User: Which surface of the fibronectin type III domain of human Fibronectin type III domain-containing protein 8 does this nanobody cover?

Target: PDTPFIFEHTVNNSTAVISWTYALGKQPVSFYQLLLQEVAKTQENELPEAKNRPWIFNKILGTTVKLMELKPNTCYCLSVRAANTAGVGKWCKPYKFATLAT

Starting nanobody: ELQLVESGGGLVQAGGSLTVSCAASGSIEDILILGWSRQAPGKERELVAEISLLEPVRYADTVKGRFTISRDNAKNTLYLQMNSLKPEDTAMYYCAAISSRSRDLNEFDYWGQGTQVTVSG

Backbone model:
Amino acid sequence: PDTPFIFEHTVNNSTAVISWTYALGKQPVSFYQLLLQEVAKTQENELPEAKNRPWIFNKILGTTVKLMELKPNTCYCLSVRAANTAGVGKWCKPYKFATLAT
Amino acid sequence: ELQLVESGGGLVQAGGSLTVSCAASGSIEDILILGWSRQAPGKERELVAEISLLEPVRYADTVKGRFTISRDNAKNTLYLQMNSLKPEDTAMYYCAAISSRSRDLNEFDYWGQGTQVTVSG
């Protein structure tokens, strides 16, 4: 399937709603997978430092997800891919967002 | 099937620099984390550095500021640049990966055979 494109996010201090485009292909999408990773503030000219390993959300049936129990005032990075009966697509370009302060 | 092959190990004097490389092949689309672990004789294997598919990196405290992990997606190759090497950095260095098919993202599930780094001082 095609690579999803993330086109919208809405955040508060503890949640994020993420939306992406339906991944077109010869077969209908069976599910999406989402990776989520907390990241530390970056040093100039360096890759961001990870706080933890990513969390994987499997078997997402729609093109929107509400991520809950996020830390306030915290940076996150995420990516999404589609799967159908023919296999998995590519992960989209990493998408960054930050939760609001309390 | 994911395969990892290390190269670039060798003998180097304390204070010197060395780059080790890891070529990944096979099911590379399933890689979530690529990293380096090391094992010195008589010691347990320890994490050195890792890089996420999402691009963030993580380093062991003992190597921060001296080692730099990077990857070249066009060549599917992971690098570890090691500067200011110390005798205690002597170890077998292993390339490792966590795949998207793993049920437990806390443990590497693919390993290379290792490349020896020896720092004489």

Model: It covers a strand surface around target L35, Q37 and C77 to S79, plus loop residues including L47 to A50, R53, P54 and W91. The binder's CDR2 supplies much of the contact. All structures and outcomes here are predictions, with no measurements behind them. Each design modifies the parent, meaning the best design so far.

User: What do the binder swaps L105->W and F108->W do?

Model: Predicted binding is essentially unchanged, so the parent stays. In CDR3, W105 keeps leucine's contact with target I56 and its backbone hydrogen bond to R53, and also reaches target L35 and P54. Position 108 only grazes target R53 either way. The added contact brings no evident benefit.

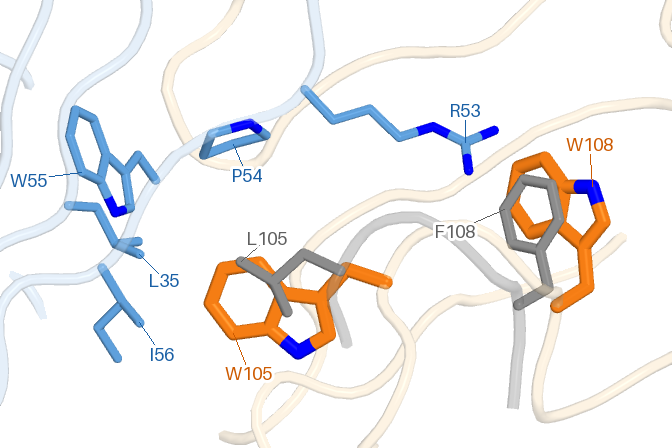
L105->W and F108->W near target L35, R53, P54 and I56, with old side chains gray, new ones orange and target residues blue. Dashes in these pictures mark polar contacts in a single prediction; the text counts only contacts that most of the models share.

User: What about E50->H with F108->E?

Model: This design is far inferior by the score. E50 in CDR2 forms a salt bridge with target R53, which a mostly neutral histidine is unlikely to replace. That loss may matter, but the model finds no reliable placement for the binder, and the CDR3 swap could contribute.

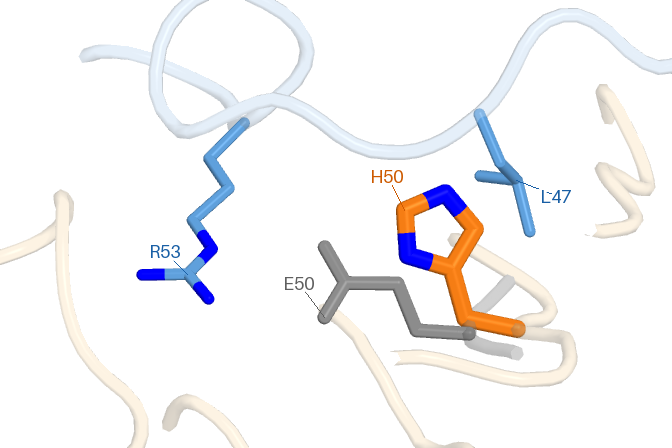
E50->H beside target L47 and R53.

User: And L53->Y with I98->E?

Model: Predicted binding is reduced. In CDR2, Y53 stays against target W91 and hydrogen bonds to its backbone, but loses leucine's contact with target L35. In CDR3, E98 trades packing against target R53 for a salt bridge. These polar interactions may not repay the cost of shedding water.

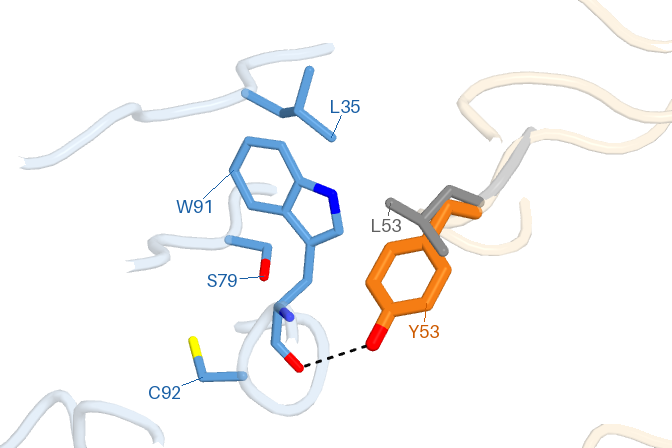
L53->Y near target L35 and W91.

User: How do I33->W and S100->Y fare?

Model: Predicted binding is sharply reduced. In the parent, I33 in CDR1 rests on target P54, and S100 in CDR3 hydrogen bonds to target R81. Large aromatics might crowd either site, though there is no trustworthy pose to show it.

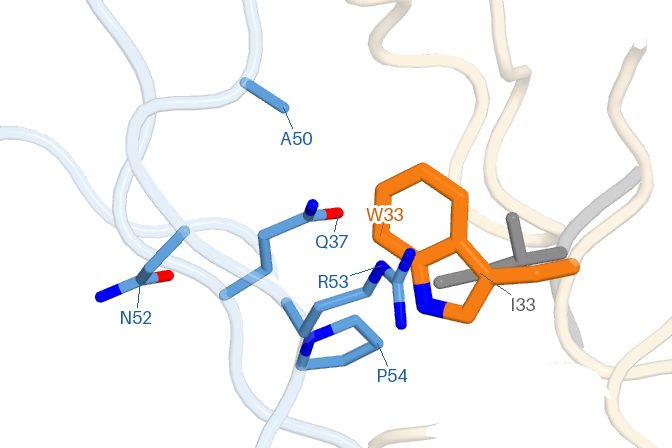
I33->W near target Q37, R53 and P54.

User: What happens with L53->V and S100->A?

Model: The design is superior by the score and becomes the parent. Binder V53 keeps target W91 but gives up L35, while A100 loses the hydrogen bond to target R81. Lost contacts don't explain a gain. Smaller side chains may let the loops settle more easily, but neither swap can be credited alone.

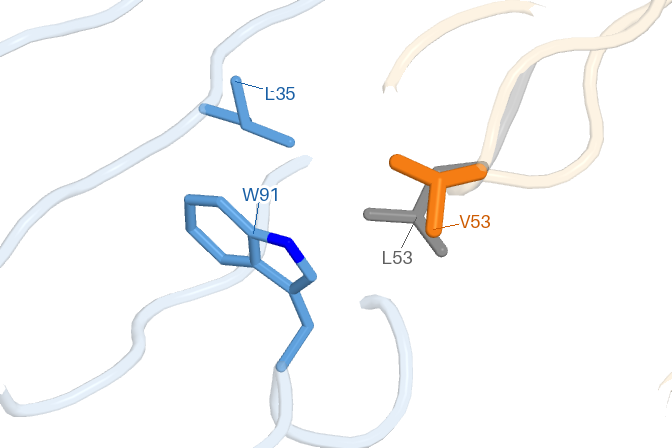
L53->V beside target L35 and W91.

User: What about I51->F and F108->T?

Model: The pair is inferior by the score. In CDR2, F51 lies against target L47, which isoleucine only brushes, while T108 loses phenylalanine's faint contact with target R53. The contacts offer no clear cause.

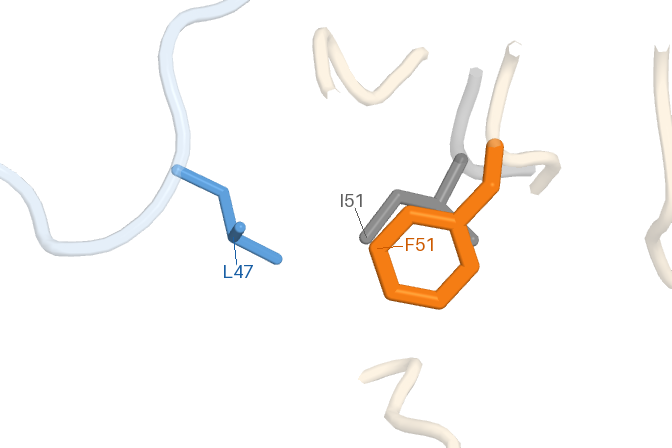
I51->F beside target L47.

User: And L32->S with L54->M?

Model: Predicted binding is about unchanged, and neither swap is kept. Serine in CDR1 gives up leucine's packing against target L35 and W91. In CDR2, flexible M54 keeps the patch of target L35 and C77 to S79 and adds Q37 and P94. A loss and a gain may cancel.

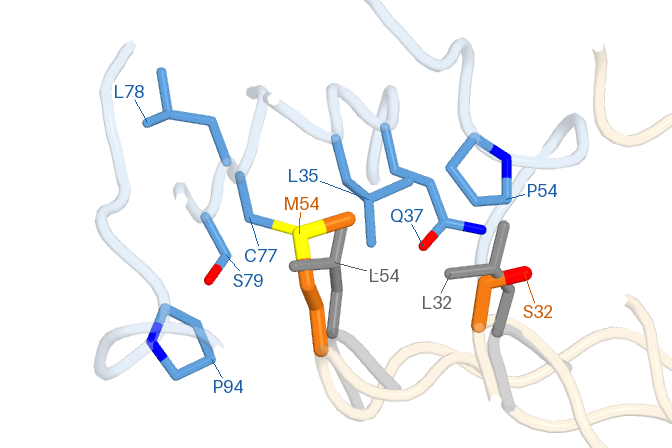
L54->M and L32->S near target L35, Q37, C77 to S79 and P94.

User: What do E55->G and R58->K do?

Model: Predicted binding is improved, and both CDR2 swaps carry forward. G55 gives up glutamate's contact with target P94 and just skims target L47. Binder R58 sits near the similarly positive target R53, whereas K58 makes no stable contact. Less repulsion could help, as could glycine's backbone freedom.

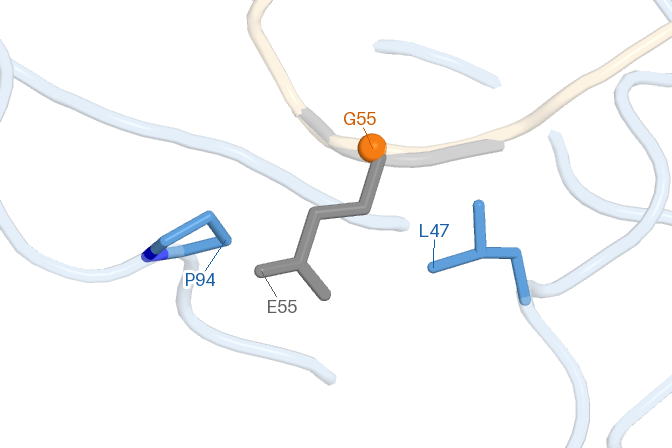
E55->G with target L47 and P94.

User: How about L54->Y and V57->I?

Model: By the score, this design is far inferior. Binder I57 preserves valine's contact with target L47 and the backbone hydrogen bonds to P48 and A50. Binder Y54 stays in leucine's patch, gaining a hydrogen bond to target Q37 but losing P94. A rigid ring with a polar tip may fit that patch poorly.

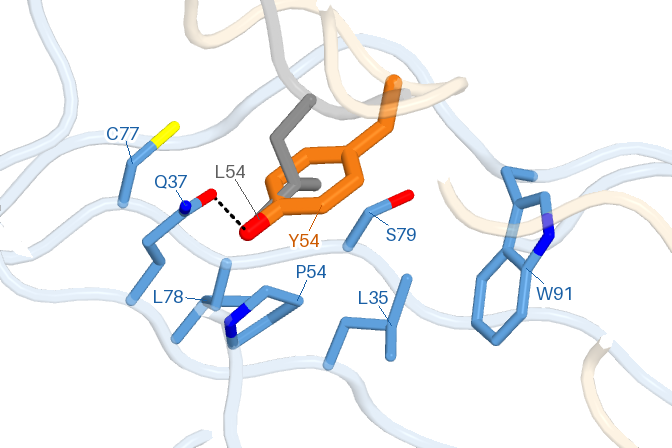
L54->Y among target L35, Q37 and C77 to S79.

User: And S52->Y with N106->W?

Model: Predicted binding is greatly reduced. In CDR2, Y52 replaces serine's hydrogen bond to target Q37 with packing against Q37, A50, R53 and P54. In CDR3, W106 keeps the backbone bond to target R53 and now leans on that residue, while binder I98 loses hold of it. The bulk may disturb the fit around this arginine.

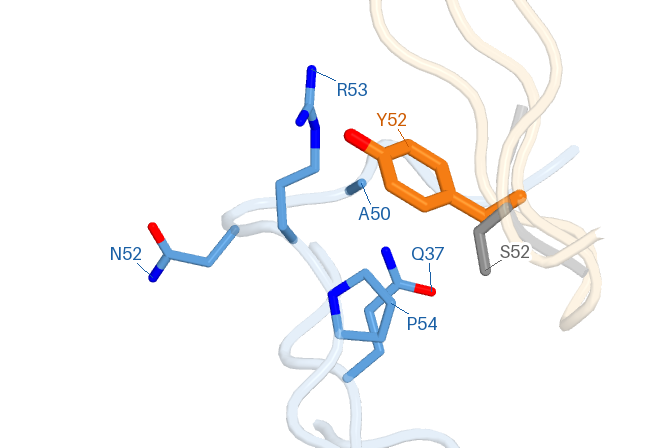
S52->Y near target Q37, A50, R53 and P54.

User: What comes of P56->S and V57->A?

Model: The result is far inferior by the score. In CDR2, S56 hydrogen bonds to target Q37 but loses proline's packing against Q37 and V39. Binder A57 retains its backbone bonds yet no longer reaches target L47. This suggests that backbone pairing needs nonpolar packing alongside it.

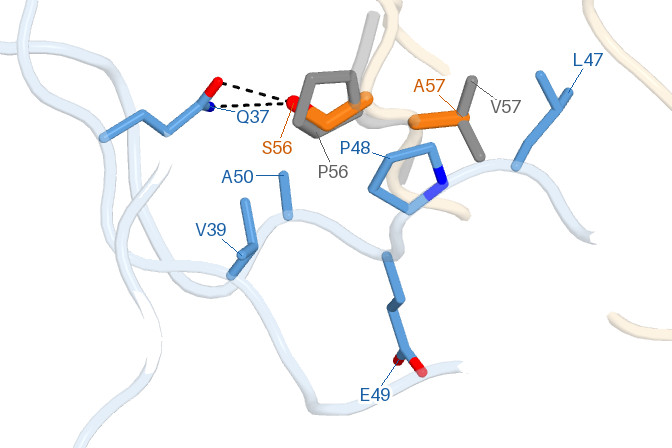
P56->S and V57->A near target Q37, V39 and L47 to A50.

User: What about L54->F with V57->T?

Model: These swaps reduce predicted binding. Binder F54 keeps leucine's contacts and adds target Q37. Binder T57, shaped like valine but polar, loses target L47 and the backbone bond to P48. Weaker pairing with that loop is a plausible cause, though contacts also shift in CDR1 and CDR3.

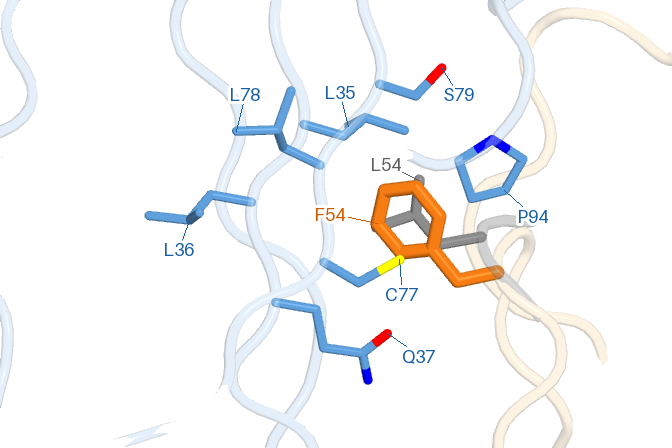
L54->F among target L35, Q37, C77 to S79 and P94.

User: And I33->V with P56->A?

Model: This design is superior by the score, making it the new parent. Binder V33 keeps target P54 but releases R53, and A56 keeps target P48 and A50 but releases Q37 and V39. The salt bridge from framework K64 to target E49 also goes, as does the backbone bond from binder L105 to target R53. The contacts leave the gain unexplained.

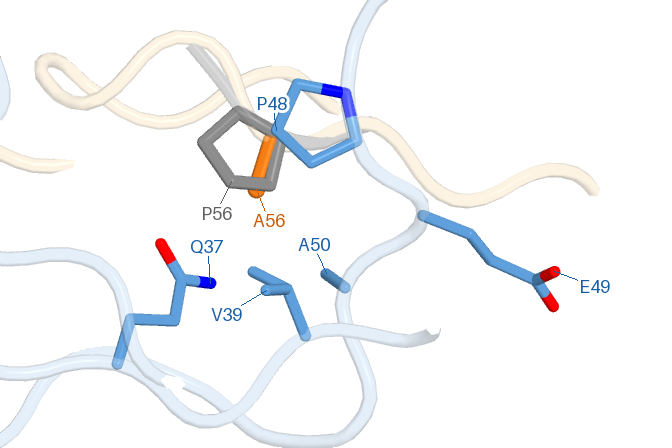
P56->A near target Q37, V39, P48 and A50.

User: How do L105->F and F108->Y compare?

Model: They are about level by the score, so the parent stands. Binder F105 touches target I56 as leucine does and restores the backbone bond to R53. Y108 remains at the fringe of target R53. These CDR3 positions seem to tolerate aromatics without profiting from the change.

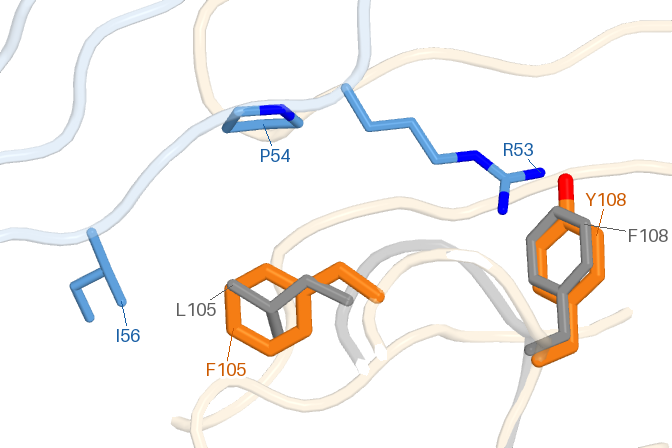
L105->F and F108->Y near target R53, P54 and I56.

User: What about G55->L and A56->F?

Model: Predicted binding is strongly reduced. Binder L55, like glycine, hardly meets the target. F56 extends beyond alanine's contacts to target Q37, V39, E49 and C77, but binder V53 loses target W91 and binder L54 loses target L78. The ring may wedge neighboring CDR2 residues out of place.

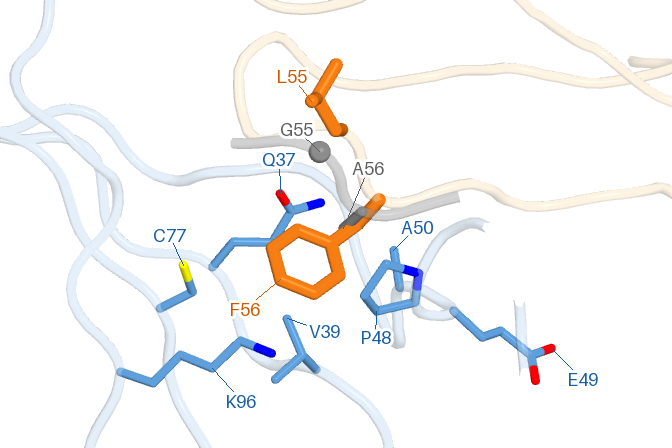
A56->F and G55->L near target Q37, V39, P48 to A50 and C77.

User: And G55->K with L105->A?

Model: Predicted binding is effectively unchanged, and the parent remains. Binder K55 only skims target L47 and P48, as glycine does. A105 loses leucine's packing against target I56, while binder F108 settles onto target R53. Neither swapped side chain appears essential.

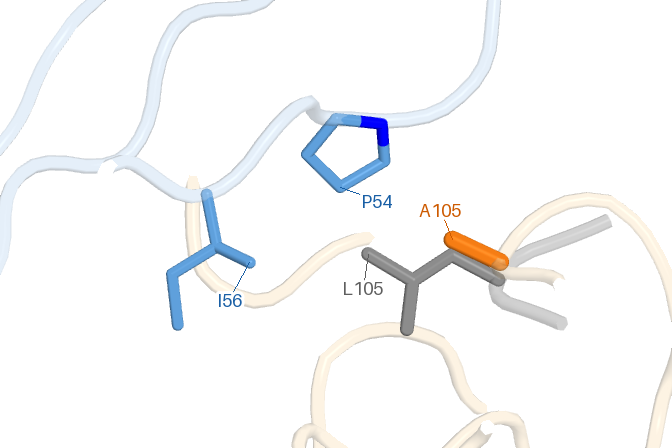
L105->A beside target P54 and I56.

User: What do E50->Y and N106->L do?

Model: They leave the design far inferior by the score. Binder Y50 touches target A50 and hydrogen bonds to the backbone of N52, but the salt bridge to R53 is gone. Binder L106 keeps its backbone bond and adds target P54. Both designs lacking E50 fare badly, which suggests its charge matters, although each carries a second swap.

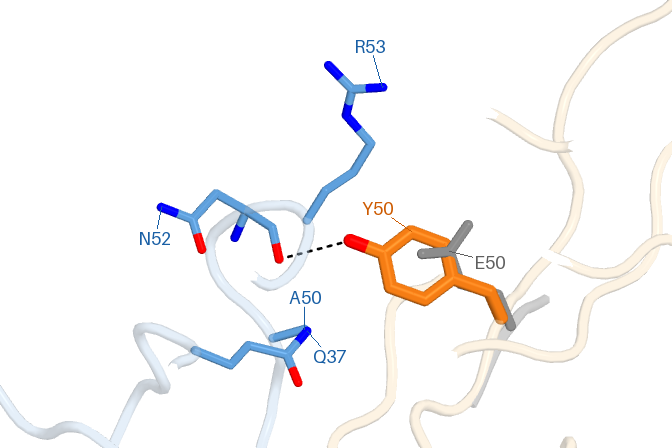
E50->Y near target A50, N52 and R53.

User: How about I51->Y and K58->F?

Model: Predicted binding is roughly unchanged, so neither is adopted. Binder Y51 makes fuller contact with target L47 than isoleucine does, while position 58 only brushes target A50 either way. Since a ring is tolerated at 51, the earlier setback with F51 may owe more to T108.

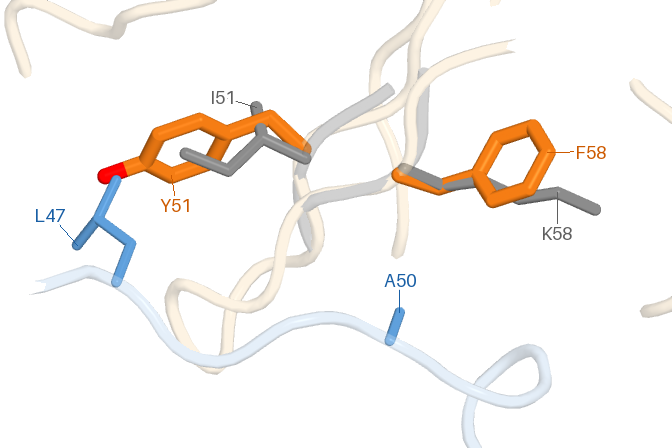
I51->Y and K58->F near target L47 and A50.

User: Which design is best overall?

Model: The one carrying I33->V, L53->V, E55->G, P56->A, R58->K and S100->A. Its predicted binding is greatly improved over the start, and its interface is modelled with confidence.

Final nanobody: ELQLVESGGGLVQAGGSLTVSCAASGSIEDILVLGWSRQAPGKERELVAEISVLGAVKYADTVKGRFTISRDNAKNTLYLQMNSLKPEDTAMYYCAAISARSRDLNEFDYWGQGTQVTVSG

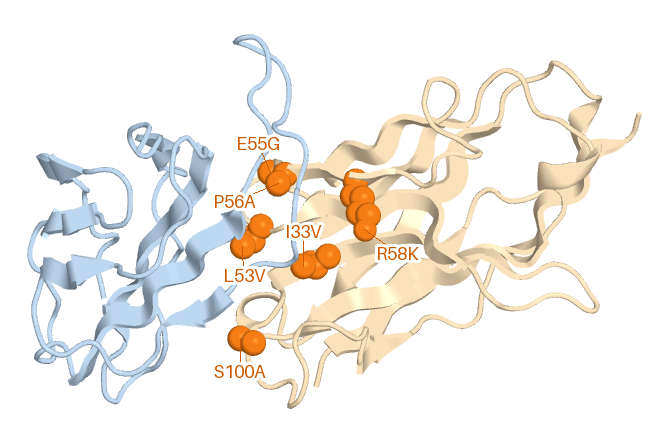
The final complex, with the target pale blue, the binder pale orange and side chains that differ from the start as orange spheres.

User: What does this target want from a binder?

Model: The predictions favor a compact CDR2 carrying the interface, though paired swaps make each preference an inference. They favor acidic E50 against target R53, small polar S52 bonding to target Q37, and leucine or perhaps methionine at 54 on the patch around target L35 and C77 to S79. Nonpolar V57 suits target L47 while its backbone pairs with target P48 and A50.

Around that core, they favor valine at binder 33 and 53, facing target P54 and W91, alanine at 56 and 100, and possibly removing arginine from 58. Binder I98 and N106 help hold target R53, while binder 105 accepts varied sizes.

They argue against removing the charge at binder 50, shrinking 57 or making it polar, and placing aromatics at 33, 52, 53, 54, 56 or 100. On this surface, modest side chains tend to give better predicted binding than bulky ones that touch more.